Designing a minibinder for a Rhodococcus GAF and ANTAR domain-containing protein

Target sequence: MHRNPVVLSALTGAVVMIDDFEIAGPRWHAFAQAAARSGLGACRVFPLRLTERPLGALAVFTTDPWNSRPRDNAFGQSLADLAAIALWMSDVDVRSGAATIAAQHILASRTTIEQAGGVIAELDQVDIDSAMQALAARAQDRGVTVAQYSEHVVEDLGFR

Starting binder: SELEEKFYNLVNKEGDKIKSVIVIILLFGGIIIFIVVYNFLPVDKKKLKKKLYKLFKKYIKKYQ

Computed backbone of the complex, before any changes:
């Protein structure tokens, strides 16, 4: 039983939405009250989804109540997915080879990186596992993160 | 800064299971973003924060 939406998302993988701290339900009351005292009006919390196990969460706060905007959750989850990849690329302890292998295996199931892998698989006529290995290798050769390179691959699609 | 301390305390009040909190503040449109990393400590937290700040700033501008 968690009364902190960031902790709940980090531990369970749930997306949590509090669109107005002033009218938040009783579950979030103490959290919403503290957040409102800090000048915040709303939040949405998105899990870091790199593996089957939760790594953490990305909380997005706004100063005003959250007005409905199309695709706000898709946008927020994309940020969280990119953050999860950046954490894996920059902080996967090289002394922990199992975590590196697990992260590489899971990359194929994530949004932006999955899209980039799919583009490479189609263009190069290879299976998805080979495409994901190529994605990682190309990012390394260019001195950028996999997330950064994946954004470029997806943006090239947008020009078509 | 004092704002970053407030967010750290807000997030970490209930949990001793959170190993790392990275606070990124982007004020365009009143959006503040932070990240909770569970079970891991970043090897270079400052470098990671800088990378995430640049990435989020770019991505939020496209969404705006």
């Amino acid at each position: 039983m968690h009364r902190n939406p960031v902790v709940l998302s980090a531990l369970t993988g749930a997306v949590v939405m509090i669109d107005d701290f002033e009218i938040a339900g009783p579950r979030w009351h103490a959290f919403a009250q503290a957040a409102a005292r800090s000048g915040l009006g709303a939040c949405r919390v998105f899990p870091l989804r790199l593996t089957e196990r939760p790594l953490g969460a990305l909380a997005v706060f706004t100063t005003d109540p959250w007005n409905s905007r199309p695709r706000d959750n898709a946008f927020g989850q994309s940020l969280a997915d990119l953050a999860a990849i950046a954490l894996w690329m920059s902080d996967v302890d090289v002394r922990s080879g199992a975590a590196t292998i697990a992260a590489q295996h899971i990359l194929a199931s994530r949004t932006t990186i999955e899209q980039a892998g799919g583009v490479i698989a189609e263009l190069d006529q290879v299976d998805i596992d080979s495409a994901m290995q190529a994605l990682a290798a190309r990012a390394q050769d260019r001195g950028v993160t996999v997330a950064q390179y994946s954004e470029h691959v997806v943006e090239d699609l947008g020009f078509r | 800064s004092e704002l970053e301390e407030k967010f750290y305390n807000l997030v970490n009040k209930e949990g001793d299971k959170i190993k790392s909190v990275i606070v990124i503040i982007l004020l365009f449109g009143g959006i503040i973003i932070f990240i909770v990393v569970y079970n891991f400590l970043p090897v270079d937290k400052k470098k990671l924060k800088k990378k995430l700040y640049k990435l989020f700033k770019k991505y939020i501008k496209k969404y705006q």

All structures and binding outcomes here come from computation, and none from experiment.

Would you expect asparagine in place of the binder's Phe7, with arginine in place of Val37, to help it engage the target?

Result: No, they should hinder it greatly. Phe7, in the first helix, rests on target Leu40, and Val37, in the second strand, on target Leu87. With both made polar, no reliable complex is predicted, perhaps because these leucines need nonpolar partners.

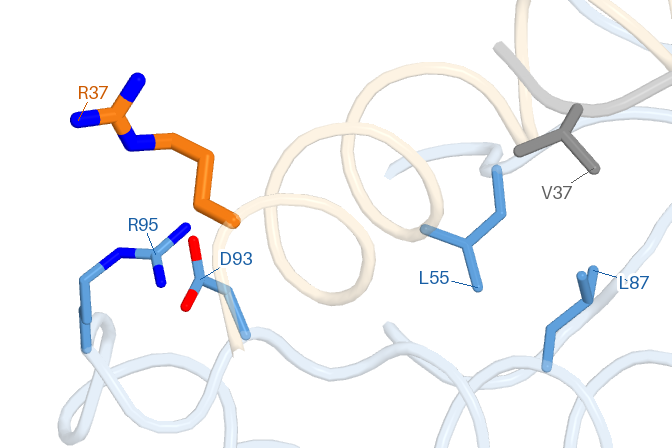
Arginine in place of Val37, overlaid on the earlier pose near target Leu55 and Leu87, with the old side chain gray, the new orange and target residues blue. These views use one predicted model apiece and draw its polar contacts as dashes; a bond that most other predictions lack is treated as absent in the text.

Are valine in place of Ile31 and Phe56, leucine in place of Val43 and tyrosine in place of Gln64 together positive, negative or null for affinity?

Result: Negative, most likely. In the second helix, Phe56 spans target Leu58, Leu79 and Ala83, whereas valine reaches only Leu79. Leu43 gains target Asp91 and Tyr64 target Phe75, while position 31 stays peripheral. The lost bulk may matter, but no substitution is isolated.

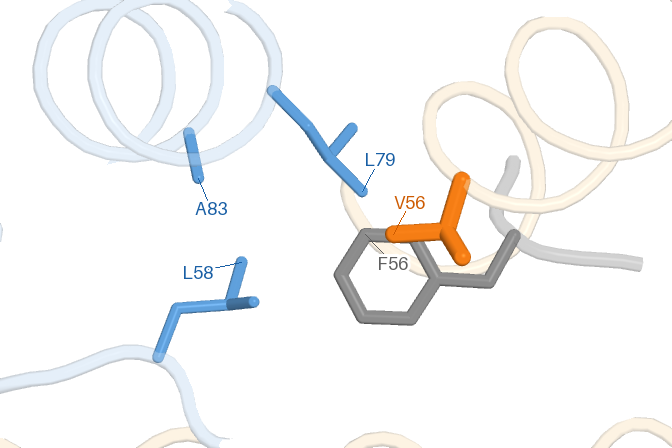
Valine in place of Phe56, with target Leu58, Leu79 and Ala83.

Does serine in place of Lys58 make a poorer binder than the current lead?

Result: No, a predicted equivalent. Neither side chain makes lasting target contact from this second-helix position, and the starting design stays ahead.

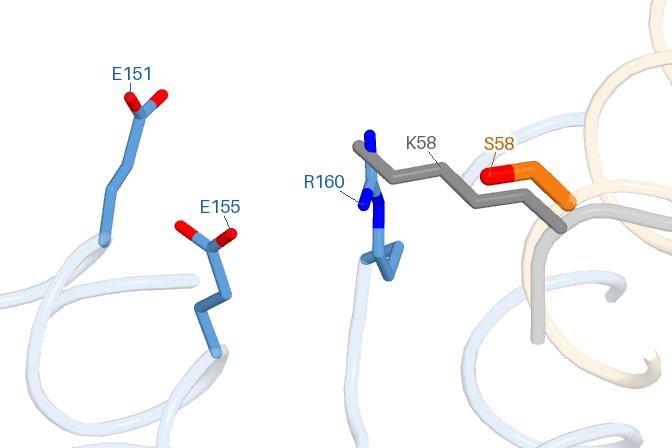
Serine in place of Lys58, with target Glu151, Glu155 and Arg160.

What is the expected effect of leucine in place of Ile31?

Result: Essentially none is expected. From the second strand, isoleucine only grazes target Val60, Phe61 and Thr62. Leucine settles against Val60, but is not kept.

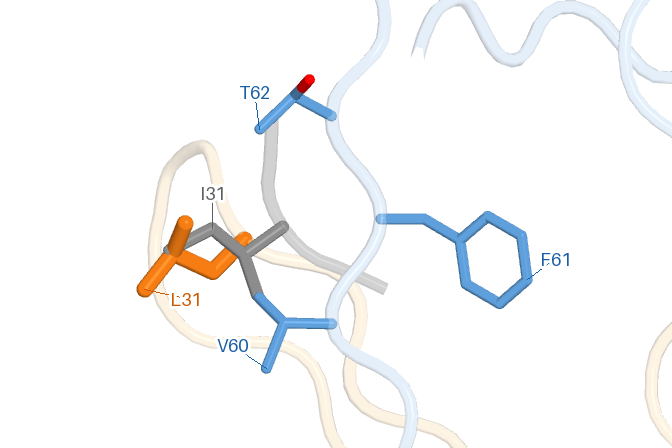
Leucine in place of Ile31, with target Val60, Phe61 and Thr62.

Would valine in place of Ile31, alone, tighten or loosen the grip?

Result: Loosen it sharply, the prediction says. No trustworthy complex emerges. Isoleucine's faint contacts do not explain this, especially as the earlier design containing Val31 still docks.

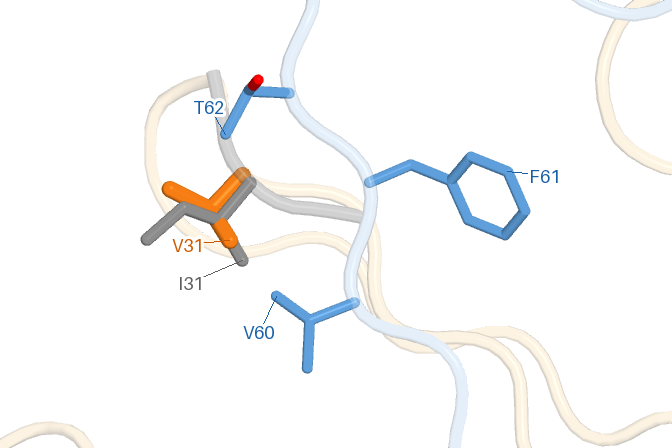
Valine in place of Ile31, with target Val60, Phe61 and Thr62.

True or false: tyrosine in place of Phe34 changes binding very little.

Result: False; predicted binding improves. This strand residue keeps its backbone hydrogen bond to target Ala59 and its contact with target Phe61, though it stops leaning on Ala59. Binder Tyr38 gains target Ala10. The added hydroxyl has no evident partner, so the cause is unclear. This design becomes the current lead.

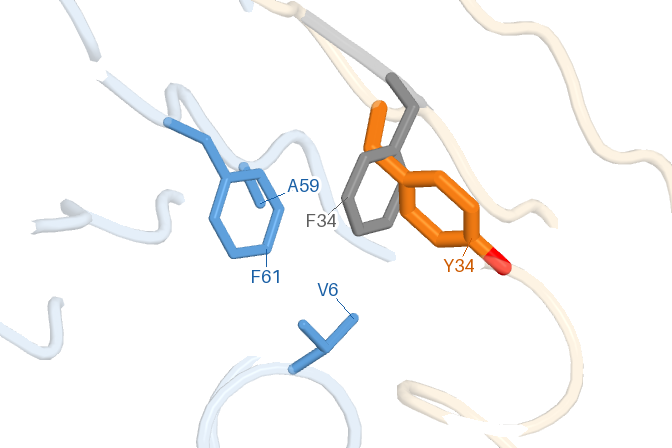
Tyrosine in place of Phe34, with target Val6, Ala59 and Phe61.

Would you expect tyrosine in place of Lys17, methionine in place of Val36, and leucine in place of Tyr59 and Lys62 to help?

Result: Yes, they should, and all are carried forward. The longer Met36 reaches target Val6 and Val7. In the second helix, Leu59 keeps target Phe75 and Leu79, trading Ser78 and Leu82 for Ala103. Tyr17 and Leu62 make little or no contact, while binder Lys51 gains a salt bridge to target Asp91. Credit belongs to the set.

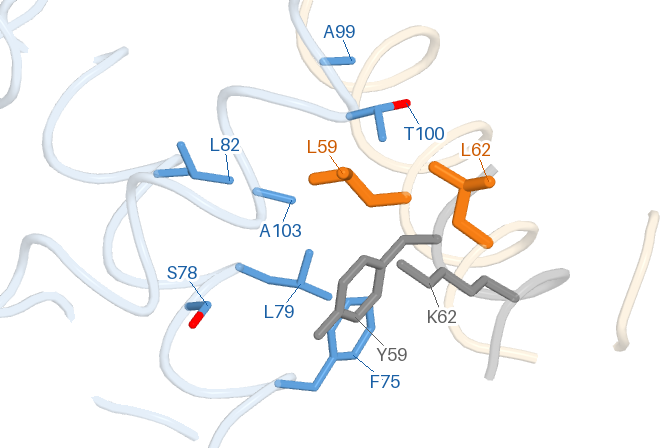
Leucine in place of Tyr59 and Lys62, with target Phe75, Leu79, Thr100 and Ala103.

How would you rate phenylalanine in place of Leu48 with isoleucine in place of Leu55: positive, negative or null?

Result: Strongly negative, most likely. In the second helix, Leu48 meets target Ala86 and Leu87, and Leu55 meets target Leu82 and Val94. The variant cannot be placed with confidence. Both replacements are nonpolar, so shape may be the problem.

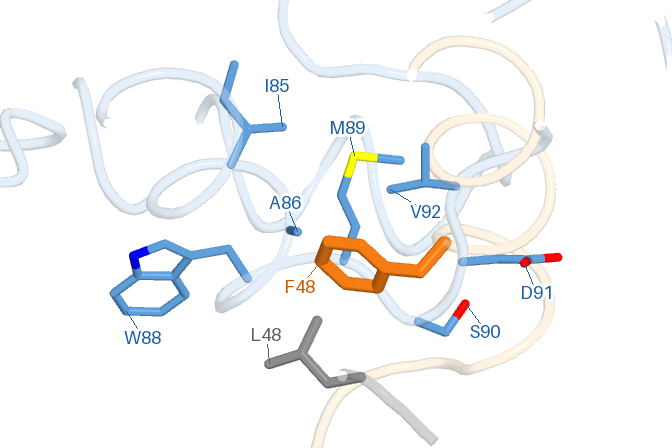
Phenylalanine in place of Leu48, overlaid on the earlier pose near target Ala86 and Met89.

Is the design with valine in place of Ile31 and lysine in place of Leu55 poorer than the current lead?

Result: Yes, a far poorer binder is predicted. Lys55 loses target Val94 and only brushes Leu82, the binder moves, and Lys51's salt bridge disappears. Charge plausibly suits this greasy patch badly, but Val31, still peripheral, also does harm alone.

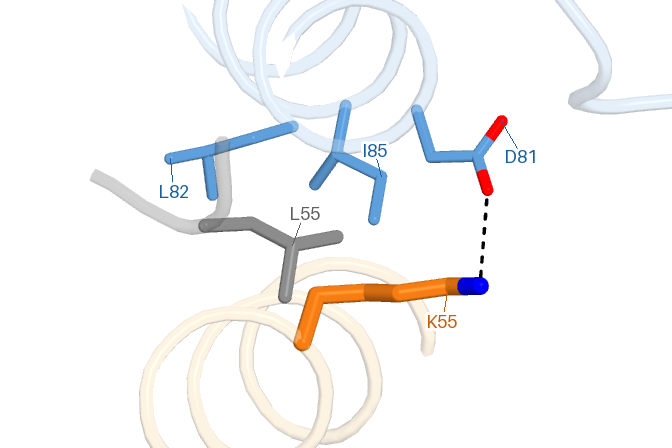
Lysine in place of Leu55 near target Asp81, Leu82 and Ile85, with the old binder overlaid on the new pose.

What should valine in place of Ile35, with methionine in place of Ile60, do to binding?

Result: They are expected to diminish it. Strand residue 35 still touches target Leu58, but helix residue 60 keeps only target Phe75, losing Leu79. Binder Pro42 also leaves target Leu87. Thinner hydrophobic coverage may be responsible.

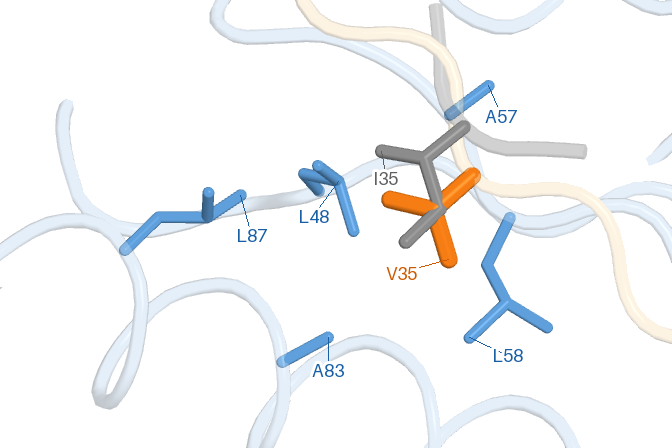
Valine in place of Ile35, with target Leu48, Leu58 and Ala83.

Would aspartate in place of Tyr38 tighten or loosen the grip?

Result: Neither, likely. The ring's contacts with target Ala10 and Leu11 vanish and the binder repositions, but the backbone hydrogen bond to target Leu55 survives. Backbone pairing may matter more than the side chain here. Tyr38 stays.

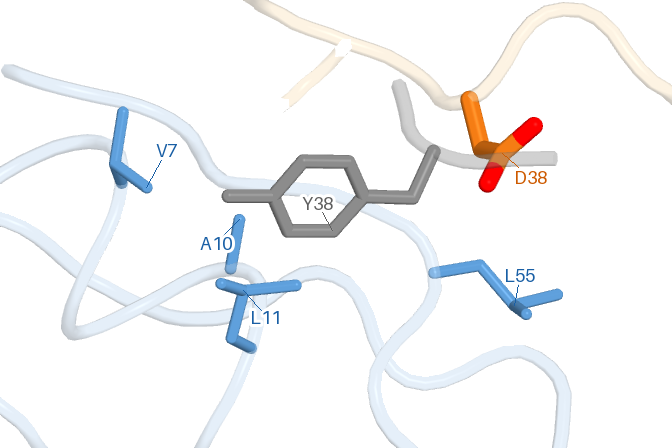
Aspartate in place of Tyr38, with target Ala10, Leu11 and Leu55.

True or false: lysine in place of Ile31, with valine in place of Met36, changes binding very little.

Result: False; predicted binding improves greatly, giving a new lead. The binder's strand slides along the target's, so residue 36 pairs with target Ala59 instead of Ala57 and touches Phe61. Lys31 approaches target Asp64. Binder Gly30 and Ile32 lose their backbone bonds, while Leu10 gains target Phe61 and Tyr17 target Leu11. Since earlier designs have Val36 in the old alignment, lysine may drive the slide, though it is never tested alone.

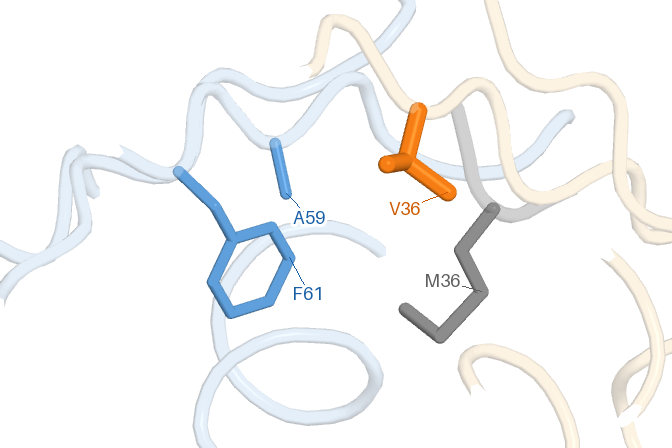
Valine in place of Met36 near target Ala59 and Phe61, with the old binder overlaid on the new pose.

Would you expect valine in place of Phe7, with leucine in place of Lys58, to help?

Result: No, they should hinder engagement. Val7 still touches target Leu40 and Phe61, and position 58 remains without steady contact. Other contacts are reshuffled. The smaller valine may fill the site less well, but the contacts leave that unsettled.

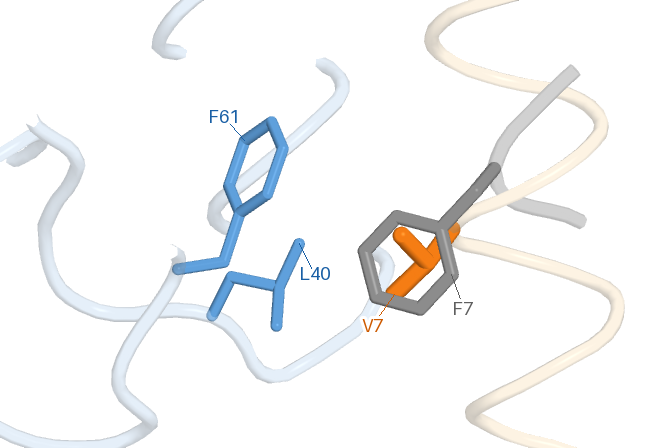
Valine in place of Phe7 near target Leu40 and Phe61, with the old binder overlaid on the new pose.

Is isoleucine in place of Val11, with methionine in place of Leu62, positive, negative or null?

Result: Null, most likely. In the first helix, Ile11 keeps valine's contacts with target Asn4 and Val6, though not the hydrogen bond to Asn4. Met62 loses only a glancing touch on target Gln115. Neither is kept.

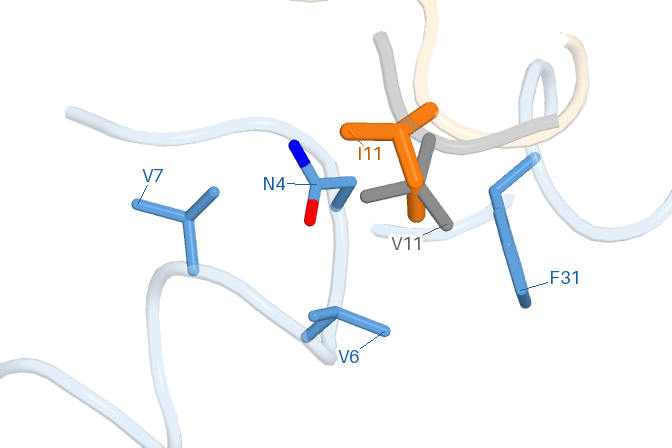
Isoleucine in place of Val11, with target Asn4, Val6 and Val7.

Do histidine in place of Phe56 and lysine in place of Ile60 make a poorer binder?

Result: Yes, much poorer in the prediction. His56 loses target Leu58 and scarcely reaches Leu79, while Lys60 lets go of target Phe75. Polar side chains probably cannot cover this nonpolar surface.

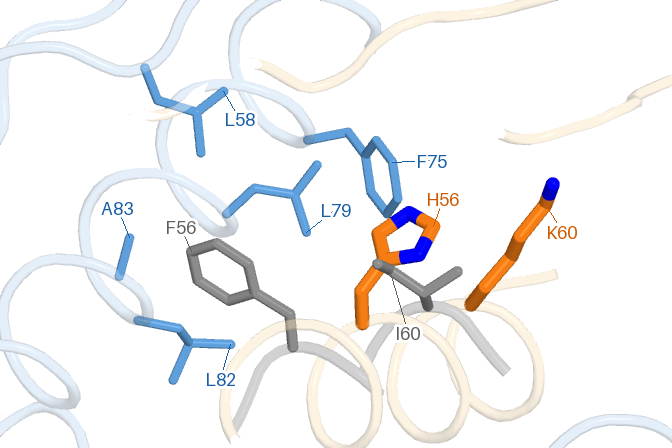
Histidine in place of Phe56 and lysine in place of Ile60, with target Leu58, Phe75 and Leu79.

What is the expected effect of methionine in place of Lys6 with arginine in place of Gly29?

Result: They are expected to enhance binding, and both join the lead. In the first helix, Met6 still touches target Ser38 but lacks lysine's hydrogen bond. In a loop where glycine makes no steady contact, Arg29 forms a salt bridge with target Asp72, despite lying against the like-charged target Arg69. Binder Phe28 also gains target Phe75. The salt bridge is a plausible but unisolated cause.

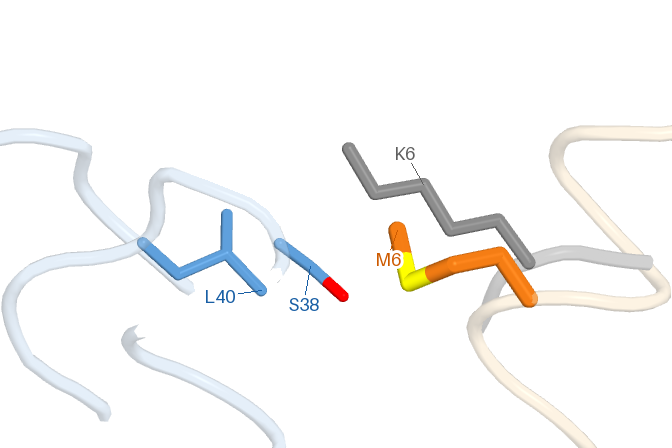
Methionine in place of Lys6, with target Ser38 and Leu40.

Would arginine in place of Tyr34, with phenylalanine in place of Tyr63, tighten or loosen the grip?

Result: Neither, likely. Arg34 loses the ring's contacts with target Leu40 and Phe61 but keeps the backbone bond to Phe61. Near the binder's end, Phe63 retains target Arg71 and Phe75, exchanging Glu114 for Ala74. Gains and losses may cancel, and the lead stands.

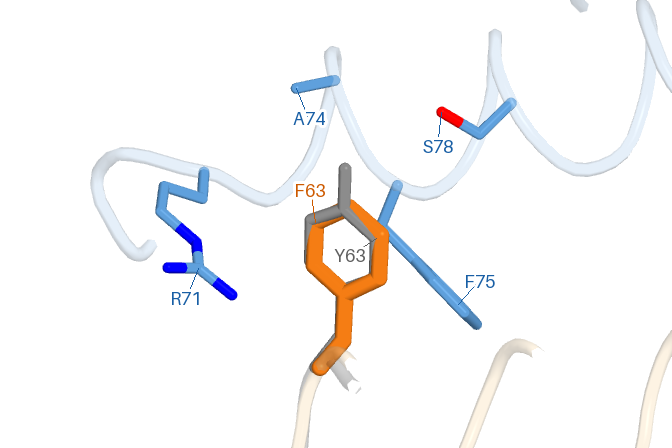
Phenylalanine in place of Tyr63 near target Arg71, Ala74 and Phe75, with the old binder overlaid on the new pose.

True or false: methionine in place of Val37 and Asn39, isoleucine in place of Phe40 and histidine in place of Tyr63 change binding very little.

Result: True, as modelled. Met37 extends beyond target Leu58 to Leu48, Ala83 and Leu87, and Met39 keeps Leu87. Ile40, in the following loop, loses target Ala10, Leu11 and Gly56 but keeps its backbone bond to target Leu55. His63 retains only target Phe75. These trades appear to balance, and none is kept.

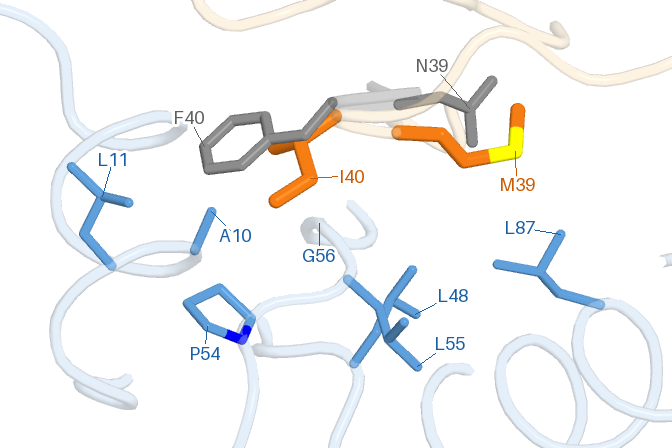
Isoleucine in place of Phe40 and methionine in place of Asn39, with target Leu11, Pro54, Leu55 and Leu87.

The best design overall, predicted to bind far better than the start, carries Met6, Tyr17, Arg29, Lys31, Tyr34, Leu59 and Leu62.

Final binder: SELEEMFYNLVNKEGDYIKSVIVIILLFRGKIIYIVVYNFLPVDKKKLKKKLYKLFKKLIKLYQ

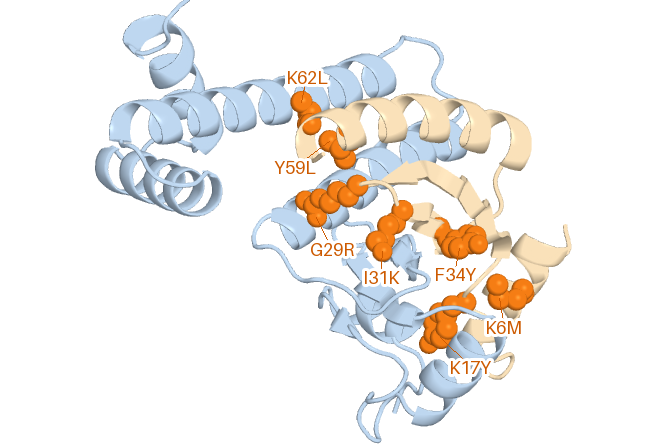
The whole final complex, with the target pale blue, the binder pale orange and side chains that differ from the start as orange spheres.

The predictions favor a binder strand whose residues 34, 36, 38 and 40 pair through the backbone with target Phe61, Ala59, Ala57 and Leu55. Side chains at 34 and 40 appear fairly adaptable.

Around that strand, they favor nonpolar side chains: Phe7 against target Leu40 and Phe61, Ile35 and Phe56 against target Leu58 and Leu79, Leu59 and Ile60 against target Phe75, Leu48 against target Ala86 and Leu87, and Leu55 against target Ala103. Positive charge fits at the edge, where Arg29 and Lys31 form salt bridges with target Asp72 and Asp64.

They disfavor valine at 31, and designs that shrink Phe7 or Phe56 or put polar groups at 7, 55, 56 or 60. These last warnings come from combined substitutions, so each position's share remains uncertain.